Biochemist: Which two sequences do we start from?

Structural biologist: The target is a Cro/Cl family transcriptional regulator, possibly just one domain of it, and the binder is an antibody Fv.
Target: MDLRTYLDAERGRLVKLAAAIGAHASDLSAWANKKRPVPIPFGWPIERETDGQVRRVDLFSADVIPDIWPELAQRKETA
Starting binder, heavy chain variable domain (HC) and light chain variable domain (LC): VH: QVQLPESGPRLVKPSETLSLTCSVSGEFSIYSHDSFTWIRQHPGKGLEWIGNIYSTGSTYYSPSLKTRLTISIDTSKNQFYLRLNSATAADTAVYYCARLVIRFSGTSYSYTYLIVWGQGTTVTVSS VL: DIVMTQSPLSLPVTPGEPASISCRSSQSLLLSNGKNYLDWYLQKPGQSPQLLIYLASNRASGVPDRFSGSGSGTYFTLKISRVEAEDVGVYYCMQRVGNIKTFGQGTKVEIK

Folding the sequences together gives this model.
Amino acid sequence: MDLRTYLDAERGRLVKLAAAIGAHASDLSAWANKKRPVPIPFGWPIERETDGQVRRVDLFSADVIPDIWPELAQRKETA
Amino acid sequence: QVQLPESGPRLVKPSETLSLTCSVSGEFSIYSHDSFTWIRQHPGKGLEWIGNIYSTGSTYYSPSLKTRLTISIDTSKNQFYLRLNSATAADTAVYYCARLVIRFSGTSYSYTYLIVWGQGTTVTVSS
Amino acid sequence: DIVMTQSPLSLPVTPGEPASISCRSSQSLLLSNGKNYLDWYLQKPGQSPQLLIYLASNRASGVPDRFSGSGSGTYFTLKISRVEAEDVGVYYCMQRVGNIKTFGQGTKVEIK
Repeated sequence: MDLRTYLDAERGRLVKLAAAIGAHASDLSAWANKKRPVPIPFGWPIERETDGQVRRVDLFSADVIPDIWPELAQRKETA
Repeated sequence: QVQLPESGPRLVKPSETLSLTCSVSGEFSIYSHDSFTWIRQHPGKGLEWIGNIYSTGSTYYSPSLKTRLTISIDTSKNQFYLRLNSATAADTAVYYCARLVIRFSGTSYSYTYLIVWGQGTTVTVSS
Repeated sequence: DIVMTQSPLSLPVTPGEPASISCRSSQSLLLSNGKNYLDWYLQKPGQSPQLLIYLASNRASGVPDRFSGSGSGTYFTLKISRVEAEDVGVYYCMQRVGNIKTFGQGTKVEIK
């Protein structure tokens, strides 16, 4: 799920997630509102601390995922 | 201009460790993805990828070299390193470092894809 | 491992004429995002390699529009619409699918 949807699903998630990943809540809010891109170092921590509900593929462009996390890259199925 | 000078001993004895340093100008940004790459070129031959390291310390190695290979980074010194243990004559090559930068910008998650190569340094493994 | 095979290995050219280089991979370079993870590099005589084309068809910054890339899956082509003297050197394709990168053997382009 996208980051904004995750944060809006329960009260207090913004402050809790920001603390858990070592970010300011205002920055996390800006990332969720797409005011600024999520910094790459926060990609895995967000996925980890949301128990996989917000994945790195939900946070970053599909065009760059294979260059940053090649383990997440998937070949196109051949049929 | 190019700010990726490679340095280290140019002559290495067999069985010793080949060690190189790549110095990086500029600073790392949390809004960019930097990957640092070692590539080599044997005399009269084509390019061979050796491995990558990210500014976060994650590494990926060529399977043919991974048992002998360590790539590391010191972000406080803006340097990244190549160590290749148990050198043989087959390791004689020109060694290049390269920096790949993917920079995020704006609210559209725009990406700038840029690669910069060092000038290369020749390492000879010989008794 | 993905094997990259270039053709031709040597390409003599006349300035002003077109040139074409092909690259074949032993496995598909097409990922589920619809992109082909194939780059083209040029190594001019006495120089470090430089990026020409990324993701099969995108020109890198500062690369003249006479260079174009095309292809998908396992077969790719680099074209130079009008060769200039500064275009001489060795051209390499490189795959970057997954953690492991591999280069083609190179195509030496030289003026005849």
Numbering is sequential along each chain. Structures and rankings alike are computed, with binding predicted by scoring modelled interfaces; nothing here is measured.

Biochemist: What does the site look like, and how does the starting binder sit on it?

Structural biologist: The target offers a greasy surface, including P37, P39, I40, F60, V64, P66, I68 and P70, edged by charge. D58, D63, D67 and E71 are acidic; K34, K35, R36, R75 and K76 are basic. In the starting model, HC CDR-H1 and CDR-H3 cover much of the greasy part, with F104 against P37, I40 and F60. LC CDR-L1 runs along A62, D63, P66 and the 74–76 stretch, while LC R96 forms a salt bridge with D67.

Biochemist: The first variant joins HC F104W, in CDR-H3, with LC S28P/N33S/Y37E, all in CDR-L1. How does it fare?

Structural biologist: It ranks worse than the start, which stays the current lead. F104 packs against target P37, I40 and F60. On the light chain, the S28 backbone hydrogen-bonds to R75, the N33 side chain to the backbone of A62, and the Y37 side chain to the backbone of D63. The model gives no reliable placement for the replacements, so their contacts are unknown. Y37E would bring a negative charge towards acidic D63, a plausible source of repulsion, but four mutations share the result.

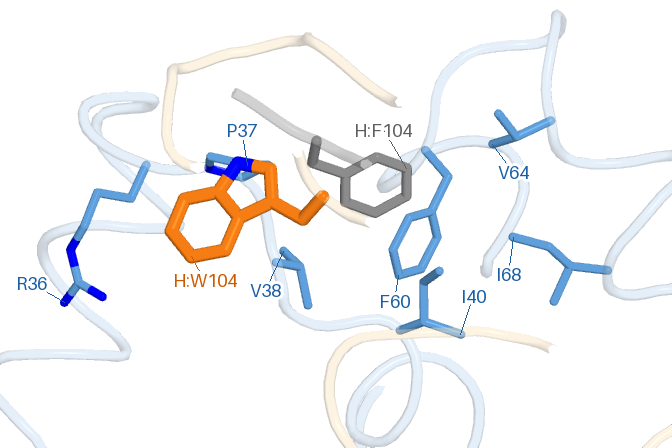
Close-up of HC F104W, old side chain gray and new one orange, with target residues R36, P37, V38, I40, F60, V64 and I68 in blue. Throughout, dashed lines are the polar contacts of just the one model drawn; the text goes by what most predictions agree on, which may be fewer bonds.

Biochemist: Next is HC I30G/H33R/D34Y/T107S: three changes in CDR-H1 and one in CDR-H3.

Structural biologist: Predicted affinity falls, and the current lead is unchanged. I30 rests on target P39, and H33 sits against I40 and I68. D34 has no lasting contact, and T107 only grazes K34 and K35. The new interface isn't modelled dependably. A likely problem is arginine's charge at 33, facing two greasy isoleucines, though its share of the loss can't be separated out.

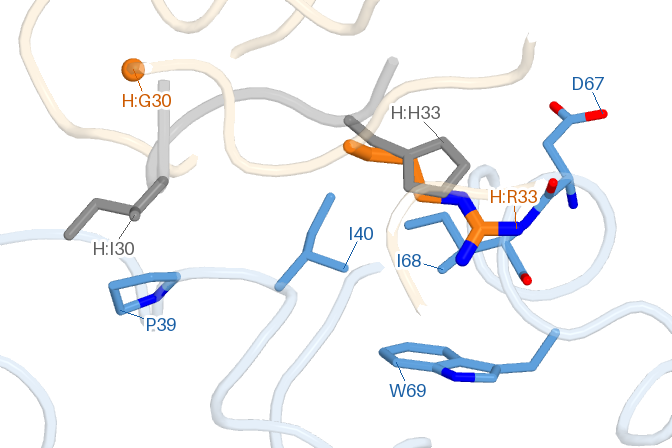
Close-up of HC H33R and I30G, laid onto the earlier design's pose, with target residues P39, I40, D67, I68 and W69.

Biochemist: HC T107S comes back, now with LC L31A/S32D in CDR-L1. What happens?

Structural biologist: This variant is also predicted to weaken binding, so the start remains the current lead. LC L31 packs against target P66, Q74 and R75. LC S32 pairs backbone to backbone with Q74, and its side chain also hydrogen-bonds to the Q74 backbone. Where the new side chains settle is uncertain. Alanine is probably too small to cover what L31 covers, but S32D and T107S may contribute too.

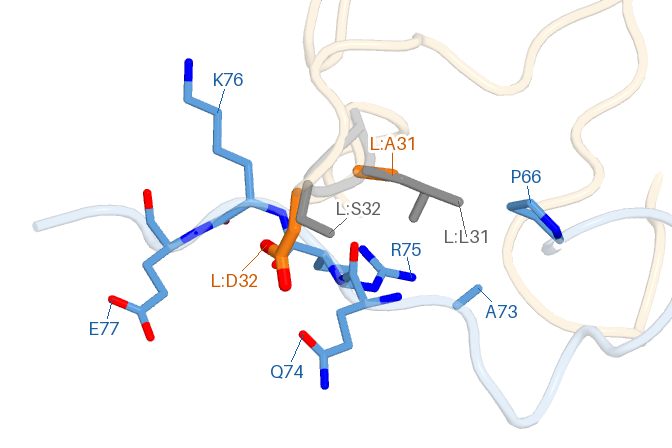
Close-up of LC L31A and S32D, laid onto the earlier design's pose, with target residues P66, A73, Q74, R75, K76 and E77.

Biochemist: Now HC S32A in CDR-H1 with LC Y37G in CDR-L1.

Structural biologist: This one ranks better than the start and becomes the current lead. HC position 32 merely brushes target I40 before and after. LC Y37 gives up its hydrogen bond to the D63 backbone and its packing on P66, and glycine puts nothing in their place. Elsewhere, HC Y113 now packs against D67 and hydrogen-bonds to it, and LC K35 reaches A62. Against that, HC Y60 loses a hydrogen bond to E71, and LC L31 loses Q74 and R75. The new D67 contact may help offset the losses, but the contacts don't settle which mutation matters.

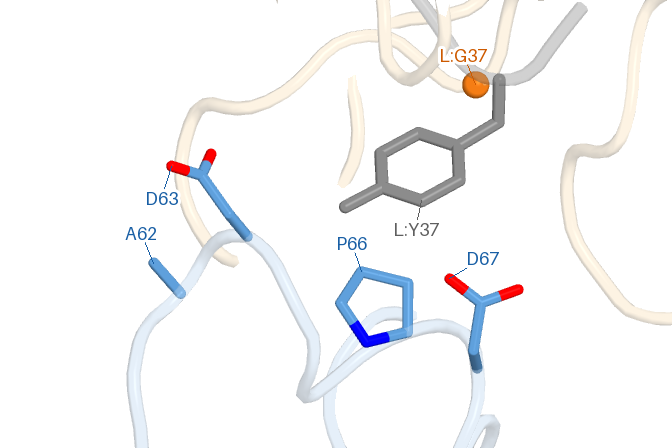
Close-up of LC Y37G, with target residues A62, D63, P66 and D67.

Biochemist: On that background, what about HC H33A/S58I/T107S, one change in each heavy-chain CDR?

Structural biologist: It is predicted to strengthen binding and takes over as the current lead. H33 had a side-chain hydrogen bond to the backbone of target D67 and packed on D67 and I68; A33 keeps only I68. I58 comes just within reach of E71, where S58 had no contact, and S107 now packs against K34. HC Y54 gains D67, F104 gains I68, and the G106 backbone pairs with that of R36. LC N58 loses its hydrogen bond to D63. The smaller alanine may leave room for F104 beside I68, though three mutations arrive together. T107S, present in two lower-ranked variants, is evidently not harmful in every setting.

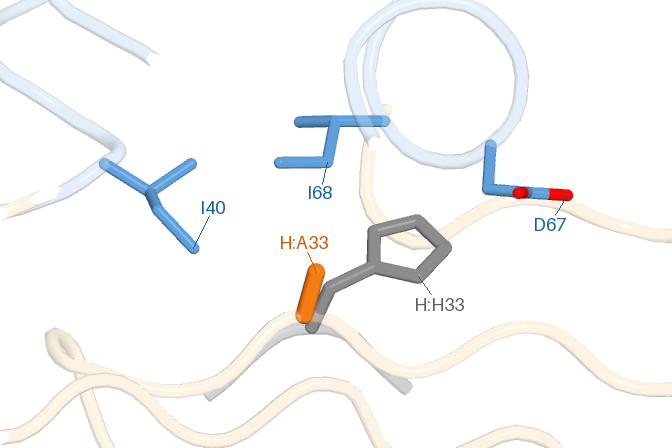
Close-up of HC H33A, with target residues I40, D67 and I68.

Biochemist: Then HC D34H/F36Y/S105Y: two positions in CDR-H1 and one in CDR-H3.

Structural biologist: The variant ranks higher and is the new current lead. The contacts give little explanation. Positions 34 and 36 don't hold the target before or after, and position 105 stays at the fringe of P37 whether serine or tyrosine. The gains lie elsewhere: HC Y113 packs against V64, while LC K35 and N58 both pack against D63. How the three mutations lead to those changes isn't clear.

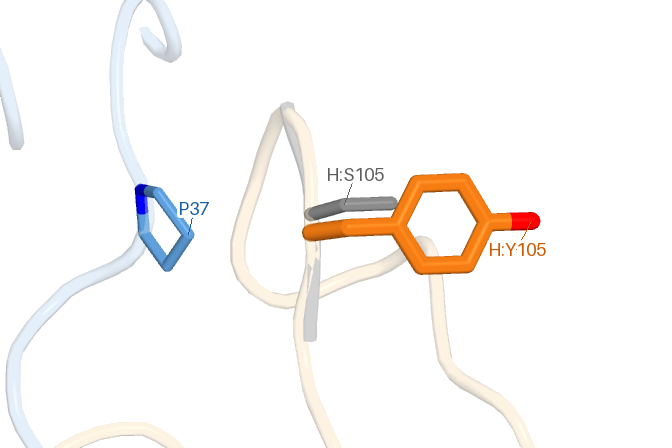
Close-up of HC S105Y, with target residue P37.

Biochemist: CDR-H3 takes three changes next, HC L100Y/S107V/Y109F.

Structural biologist: It ranks far worse, and the current lead holds. L100 packs on target D67, but Y100 makes no stable contact. V107 is left with only marginal contact to K34 and P37, where S107 packed against K34. Y109 packs on K34, F60 and S61 and hydrogen-bonds through its side chain to the D58 backbone. F109 still covers F60 and S61 and adds L59, but without a hydroxyl it can't make that hydrogen bond, which may be part of the cost. The G106 pairing with R36 also goes, as does the S108 hydrogen bond to the V38 backbone.

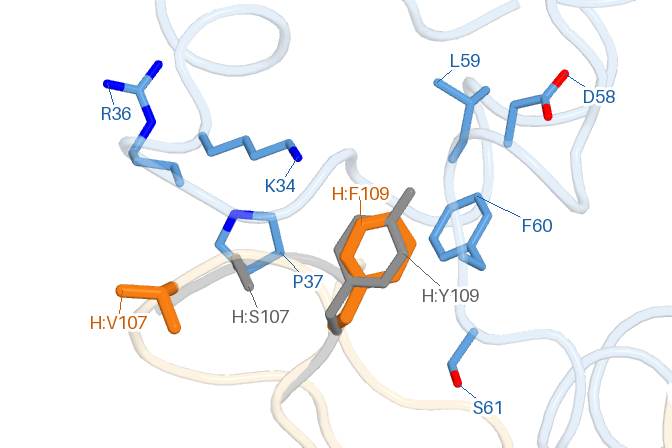
Close-up of HC Y109F and S107V, with target residues K34, R36, P37, D58, L59, F60 and S61.

Biochemist: How about HC A33V in CDR-H1 with LC K35N in CDR-L1 and L55W in CDR-L2?

Structural biologist: Predicted affinity falls sharply, so the current lead stays. V33 actually gains I40 while keeping I68. W55 keeps D63 and P66 and adds a side-chain hydrogen bond to the D63 backbone. LC K35, however, had a salt bridge with D63, and N35 has only slight contact with A62 and D63. Uncharged asparagine can't replace that salt bridge, a likely contributor to the loss. LC N58 and N99 also lose their packing, on D63 and P70 respectively.

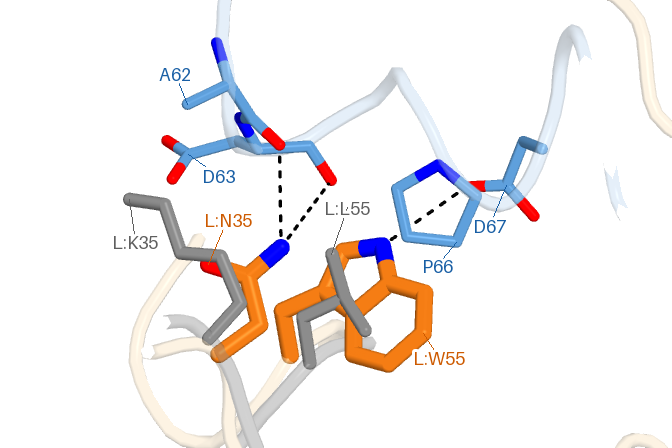
Close-up of LC L55W and K35N, with target residues A62, D63, P66 and D67.

Biochemist: Back in CDR-H3, consider HC L100F/Y109P.

Structural biologist: This pair ranks far lower than the current lead, which is kept. L100 lies against target D67, and Y109 spans K34, F60 and S61 while bonding to the D58 backbone. The model leaves the new arrangement unresolved. Proline has neither the aromatic ring nor the hydroxyl of Y109, so it probably can't do the same job; L100F may add to the damage.

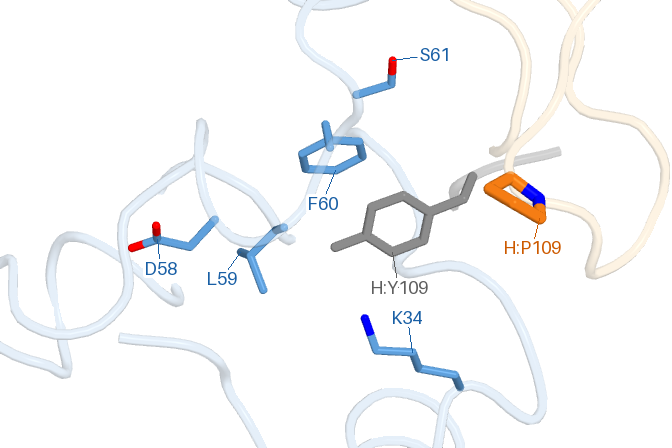
Close-up of HC Y109P, with target residues K34, D58, L59, F60 and S61.

Biochemist: And HC Y105S/L114S/I115H, also in CDR-H3?

Structural biologist: It is predicted to weaken binding greatly, and the current lead doesn't change. Y105 had only a faint contact with target P37, which S105 loses. Positions 114 and 115 don't engage the target in either version. The striking change is at F104, which loses I40, F60 and V64. Replacing greasy L114 and I115 with polar residues may upset the loop that presents F104, but that is an inference from indirect effects.

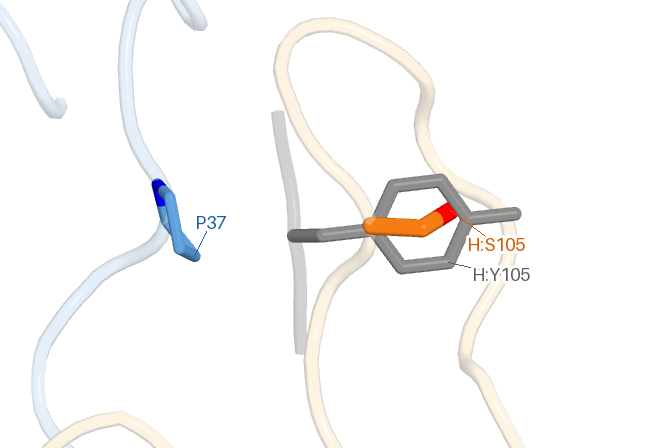
Close-up of HC Y105S, with target residue P37.

Biochemist: What about HC Y31I in CDR-H1, combined with L100I/G106Y/S107P in CDR-H3?

Structural biologist: The variant ranks far worse, leaving the current lead in place. Y31 packs across target P37, V38 and P39, L100 meets D67, G106 pairs with the R36 backbone, and S107 packs against K34. None of the replacements has a trustworthy modelled position. Isoleucine is greasy but lacks tyrosine's flat ring, which may suit the proline-rich stretch less well. With four contacting positions altered, no single cause stands out.

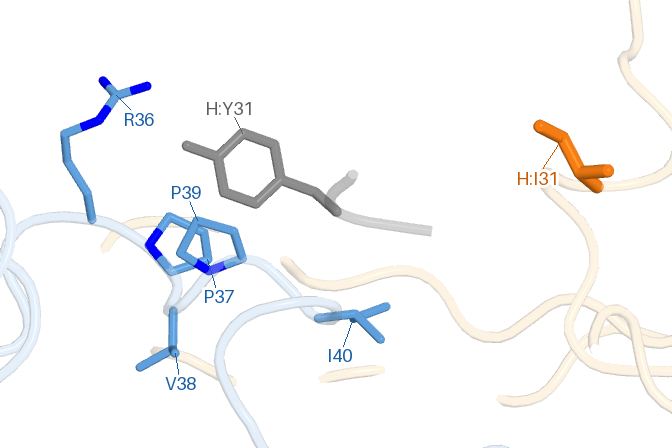
Close-up of HC Y31I, laid onto the earlier design's pose, with target residues R36, P37, V38, P39 and I40.

Biochemist: Now HC A32S in CDR-H1, S55M in CDR-H2 and Y113R in CDR-H3, with LC K101Y in CDR-L3.

Structural biologist: This variant is expected to enhance affinity and becomes the current lead. A32S restores the starting serine, still only skimming target I40. HC position 55 and LC position 101 have no steady contact before or after. At 113, tyrosine packed on V64 and D67 and hydrogen-bonded to D67; arginine instead forms a salt bridge with D67. Opposite charges make that a sensible match, though the gain can't be assigned to Y113R alone. LC N33 now packs against A62, while K35 loses packing on A62 and D63, and L55 loses P66.

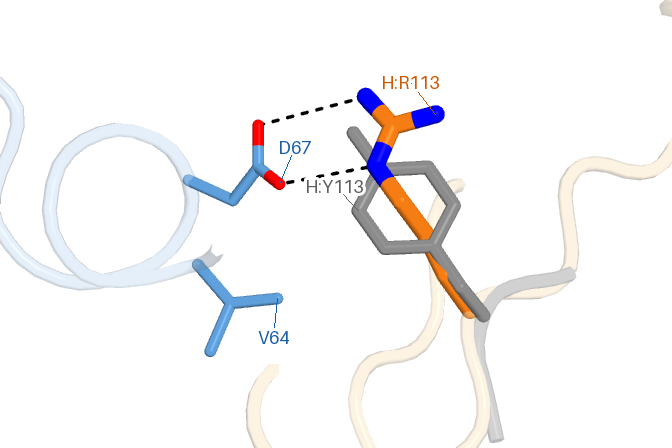
Close-up of HC Y113R, with target residues V64 and D67.

Biochemist: Next, HC Y31F in CDR-H1 with LC S28T in CDR-L1 and N99K in CDR-L3.

Structural biologist: Its predicted affinity drops a long way, and the current lead survives. Y31 covers target P37, V38 and P39, but F31 makes no lasting contact. T28 keeps a weak touch on R75 and loses T78. K99 has only slight contact with P70, where N99 packed. HC S108 trades its side-chain hydrogen bond from the V38 backbone to that of L59. Phenylalanine keeps the aromatic ring, so aromaticity alone doesn't explain the loss at 31, and the contacts don't say what does.

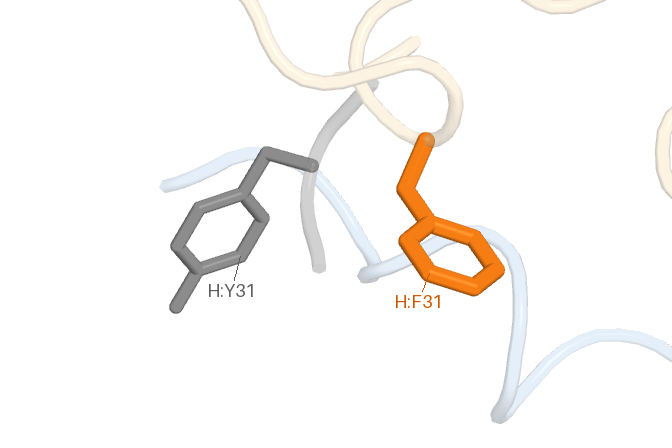
Close-up of HC Y31F, with the old binder laid onto the new pose; no target residue is close enough to be drawn.

Biochemist: Two contact positions change in HC Y111R, in CDR-H3, and LC R96K, in CDR-L3. What is the outcome?

Structural biologist: It ranks far below the current lead, which stands. LC K96 preserves the salt bridge with target D67, as its positive charge allows. HC Y111 packs on S61, D63 and V64 and hydrogen-bonds to D63; R111 has only loose contact with all three. Arginine's charge apparently doesn't make up for the lost aromatic ring, even beside an acid. Y31 also loses V38, F104 loses I68, and G106 no longer pairs with R36.

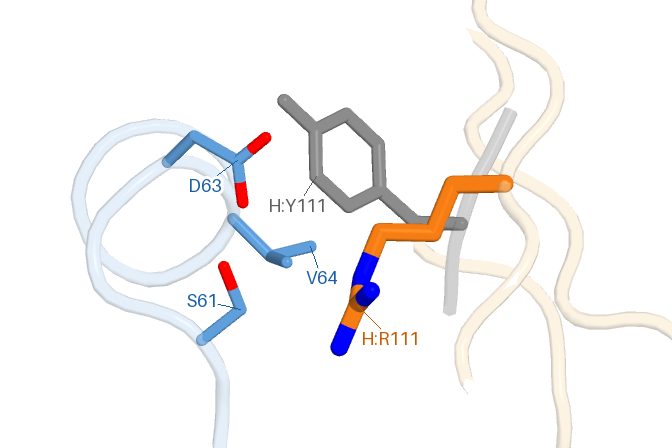
Close-up of HC Y111R, with target residues S61, D63 and V64.

Biochemist: Y31F returns in HC Y31F/S32R/I102N/Y109R, split between CDR-H1 and CDR-H3.

Structural biologist: This is expected to reduce affinity severely, so the current lead remains. Besides Y31 on target P37, V38 and P39, the variant alters I102, which packs on V64, D67 and I68, and Y109, which packs on K34, L59, F60 and S61 and bonds to the D58 backbone. S32 is peripheral. The modelled interface is too uncertain to read new contacts from. Arginine at 109 would bring positive charge near K34, a probable mismatch, but it is one of four suspects.

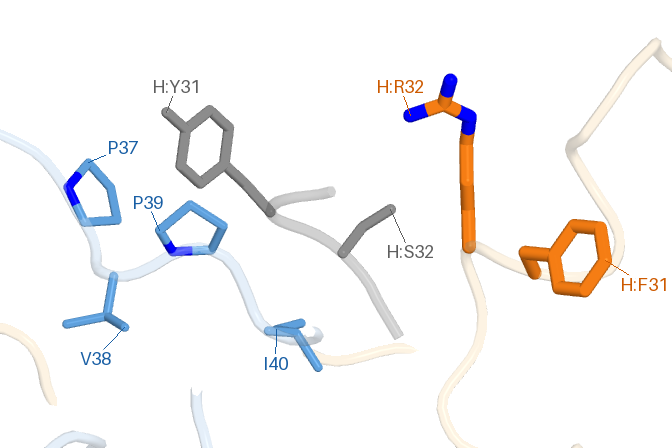
Close-up of HC Y31F and S32R, laid onto the earlier design's pose, with target residues P37, V38, P39 and I40.

Biochemist: And HC Y31N in CDR-H1 with L100D/I102V/R113Y in CDR-H3?

Structural biologist: Again the variant ranks far worse, and the current lead is retained. The old side chains cover target P37, V38 and P39 from 31, D67 from 100, and V64, D67 and I68 from 102, with R113 in its salt bridge to D67. No dependable new contacts can be described. L100D would set one acid beside another at D67, so repulsion is a fair guess, with the other three changes still in play.

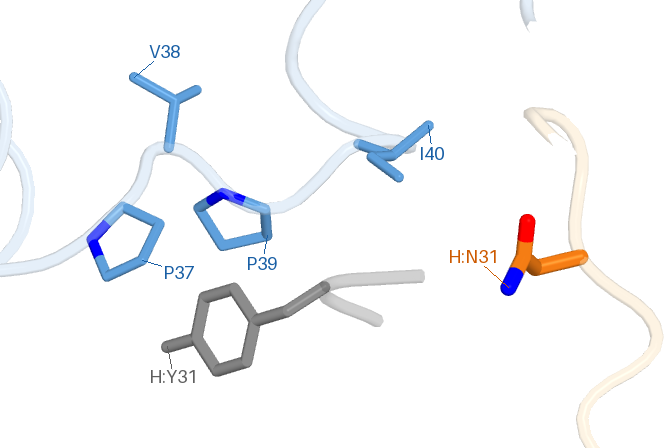
Close-up of HC Y31N, laid onto the earlier design's pose, with target residues P37, V38, P39 and I40.

Biochemist: What do HC F28S, in CDR-H1, and T56N, in CDR-H2, do?

Structural biologist: The variant ranks about level with the current lead, which is kept. Position 28 has no steady contact as phenylalanine or serine. T56 has none either, but N56 hydrogen-bonds to target E71, and I58 now packs against E71 too. These extra contacts bring no clear predicted gain; perhaps a polar bond at this edge adds little.

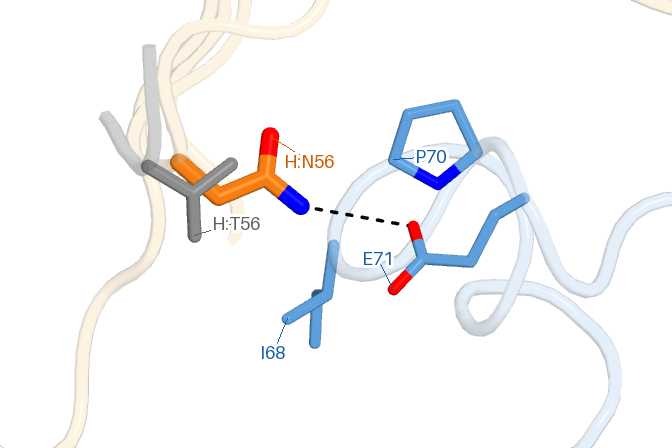
Close-up of HC T56N, with target residues I68, P70 and E71.

Biochemist: Then HC Y60N in CDR-H2 with L100I in CDR-H3.

Structural biologist: Predicted affinity falls far below that of the current lead, which stays. Y60 packs on target P70 and L100 on D67. The new side chains can't be placed with confidence. Asparagine is smaller and more polar than tyrosine, so it probably covers P70 poorly, but L100I shares the result.

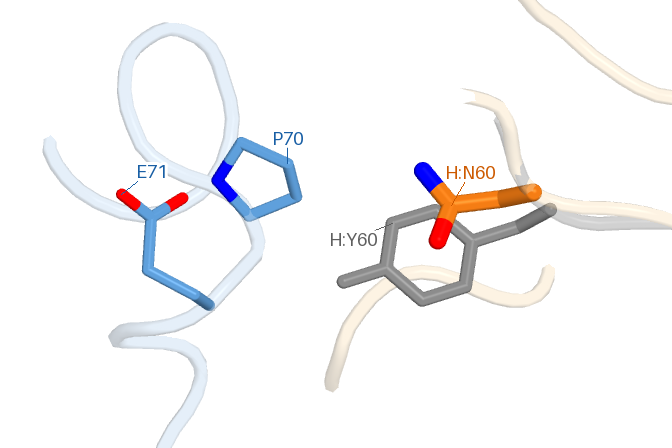
Close-up of HC Y60N, laid onto the earlier design's pose, with target residues P70 and E71.

Biochemist: Which design finishes on top, and how does it differ from the start?

Structural biologist: The variant that brought in HC Y113R is the overall best, and it ranks far better than the start. It carries HC H33A/D34H/F36Y/S55M/S58I/S105Y/T107S/Y113R and LC Y37G/K101Y.
Final binder: VH: QVQLPESGPRLVKPSETLSLTCSVSGEFSIYSAHSYTWIRQHPGKGLEWIGNIYMTGITYYSPSLKTRLTISIDTSKNQFYLRLNSATAADTAVYYCARLVIRFYGSSYSYTRLIVWGQGTTVTVSS VL: DIVMTQSPLSLPVTPGEPASISCRSSQSLLLSNGKNGLDWYLQKPGQSPQLLIYLASNRASGVPDRFSGSGSGTYFTLKISRVEAEDVGVYYCMQRVGNIYTFGQGTKVEIK

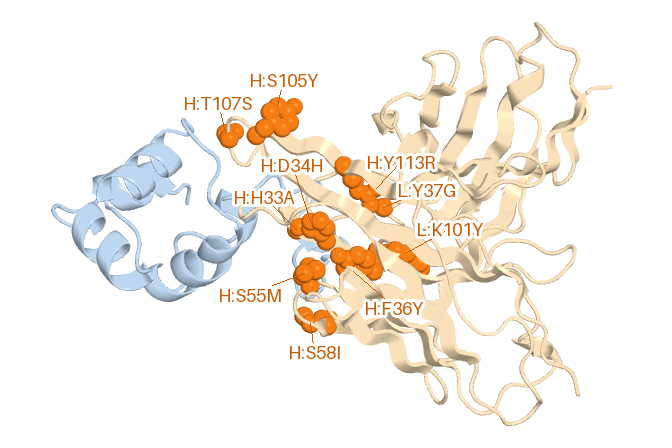
The whole final complex, target pale blue and binder pale orange, with the side chains that differ from the start as orange spheres.

Biochemist: So what does this target want from a binder?

Structural biologist: The predictions favor a greasy, largely aromatic heavy-chain surface ringed by well-placed charges. HC Y31 covers P37, V38 and P39, and variants with isoleucine, phenylalanine or asparagine there all rank far lower. HC F104 fills the pocket-like cluster of P37, I40, F60, V64 and I68. Y109 and Y111 combine ring packing with hydrogen bonds, and every variant that replaces either ranks far lower. I102 against V64 and I68, and Y60 against P70, also look worth keeping. So does L100, since tyrosine, phenylalanine, isoleucine and aspartate all appear there only in far lower-ranked variants.

Charge should complement the acids: HC R113 and LC R96 pair with D67, and LC K35 pairs with D63. LC R96K keeps its salt bridge, so that swap is not clearly at fault. Small alanine at HC 33 belongs to the better designs, while LC 37 can do without a side chain. In CDR-L1, N33 on A62 and the backbone pairing of S32 with Q74 are contacts to preserve.

The predictions advise against acids near D63 or D67, extra positive charge near K34, and polar replacements on the greasy face. Most of this rests on mutations made together, so these are leanings for each position, not isolated effects, and whether any design really binds is unknown.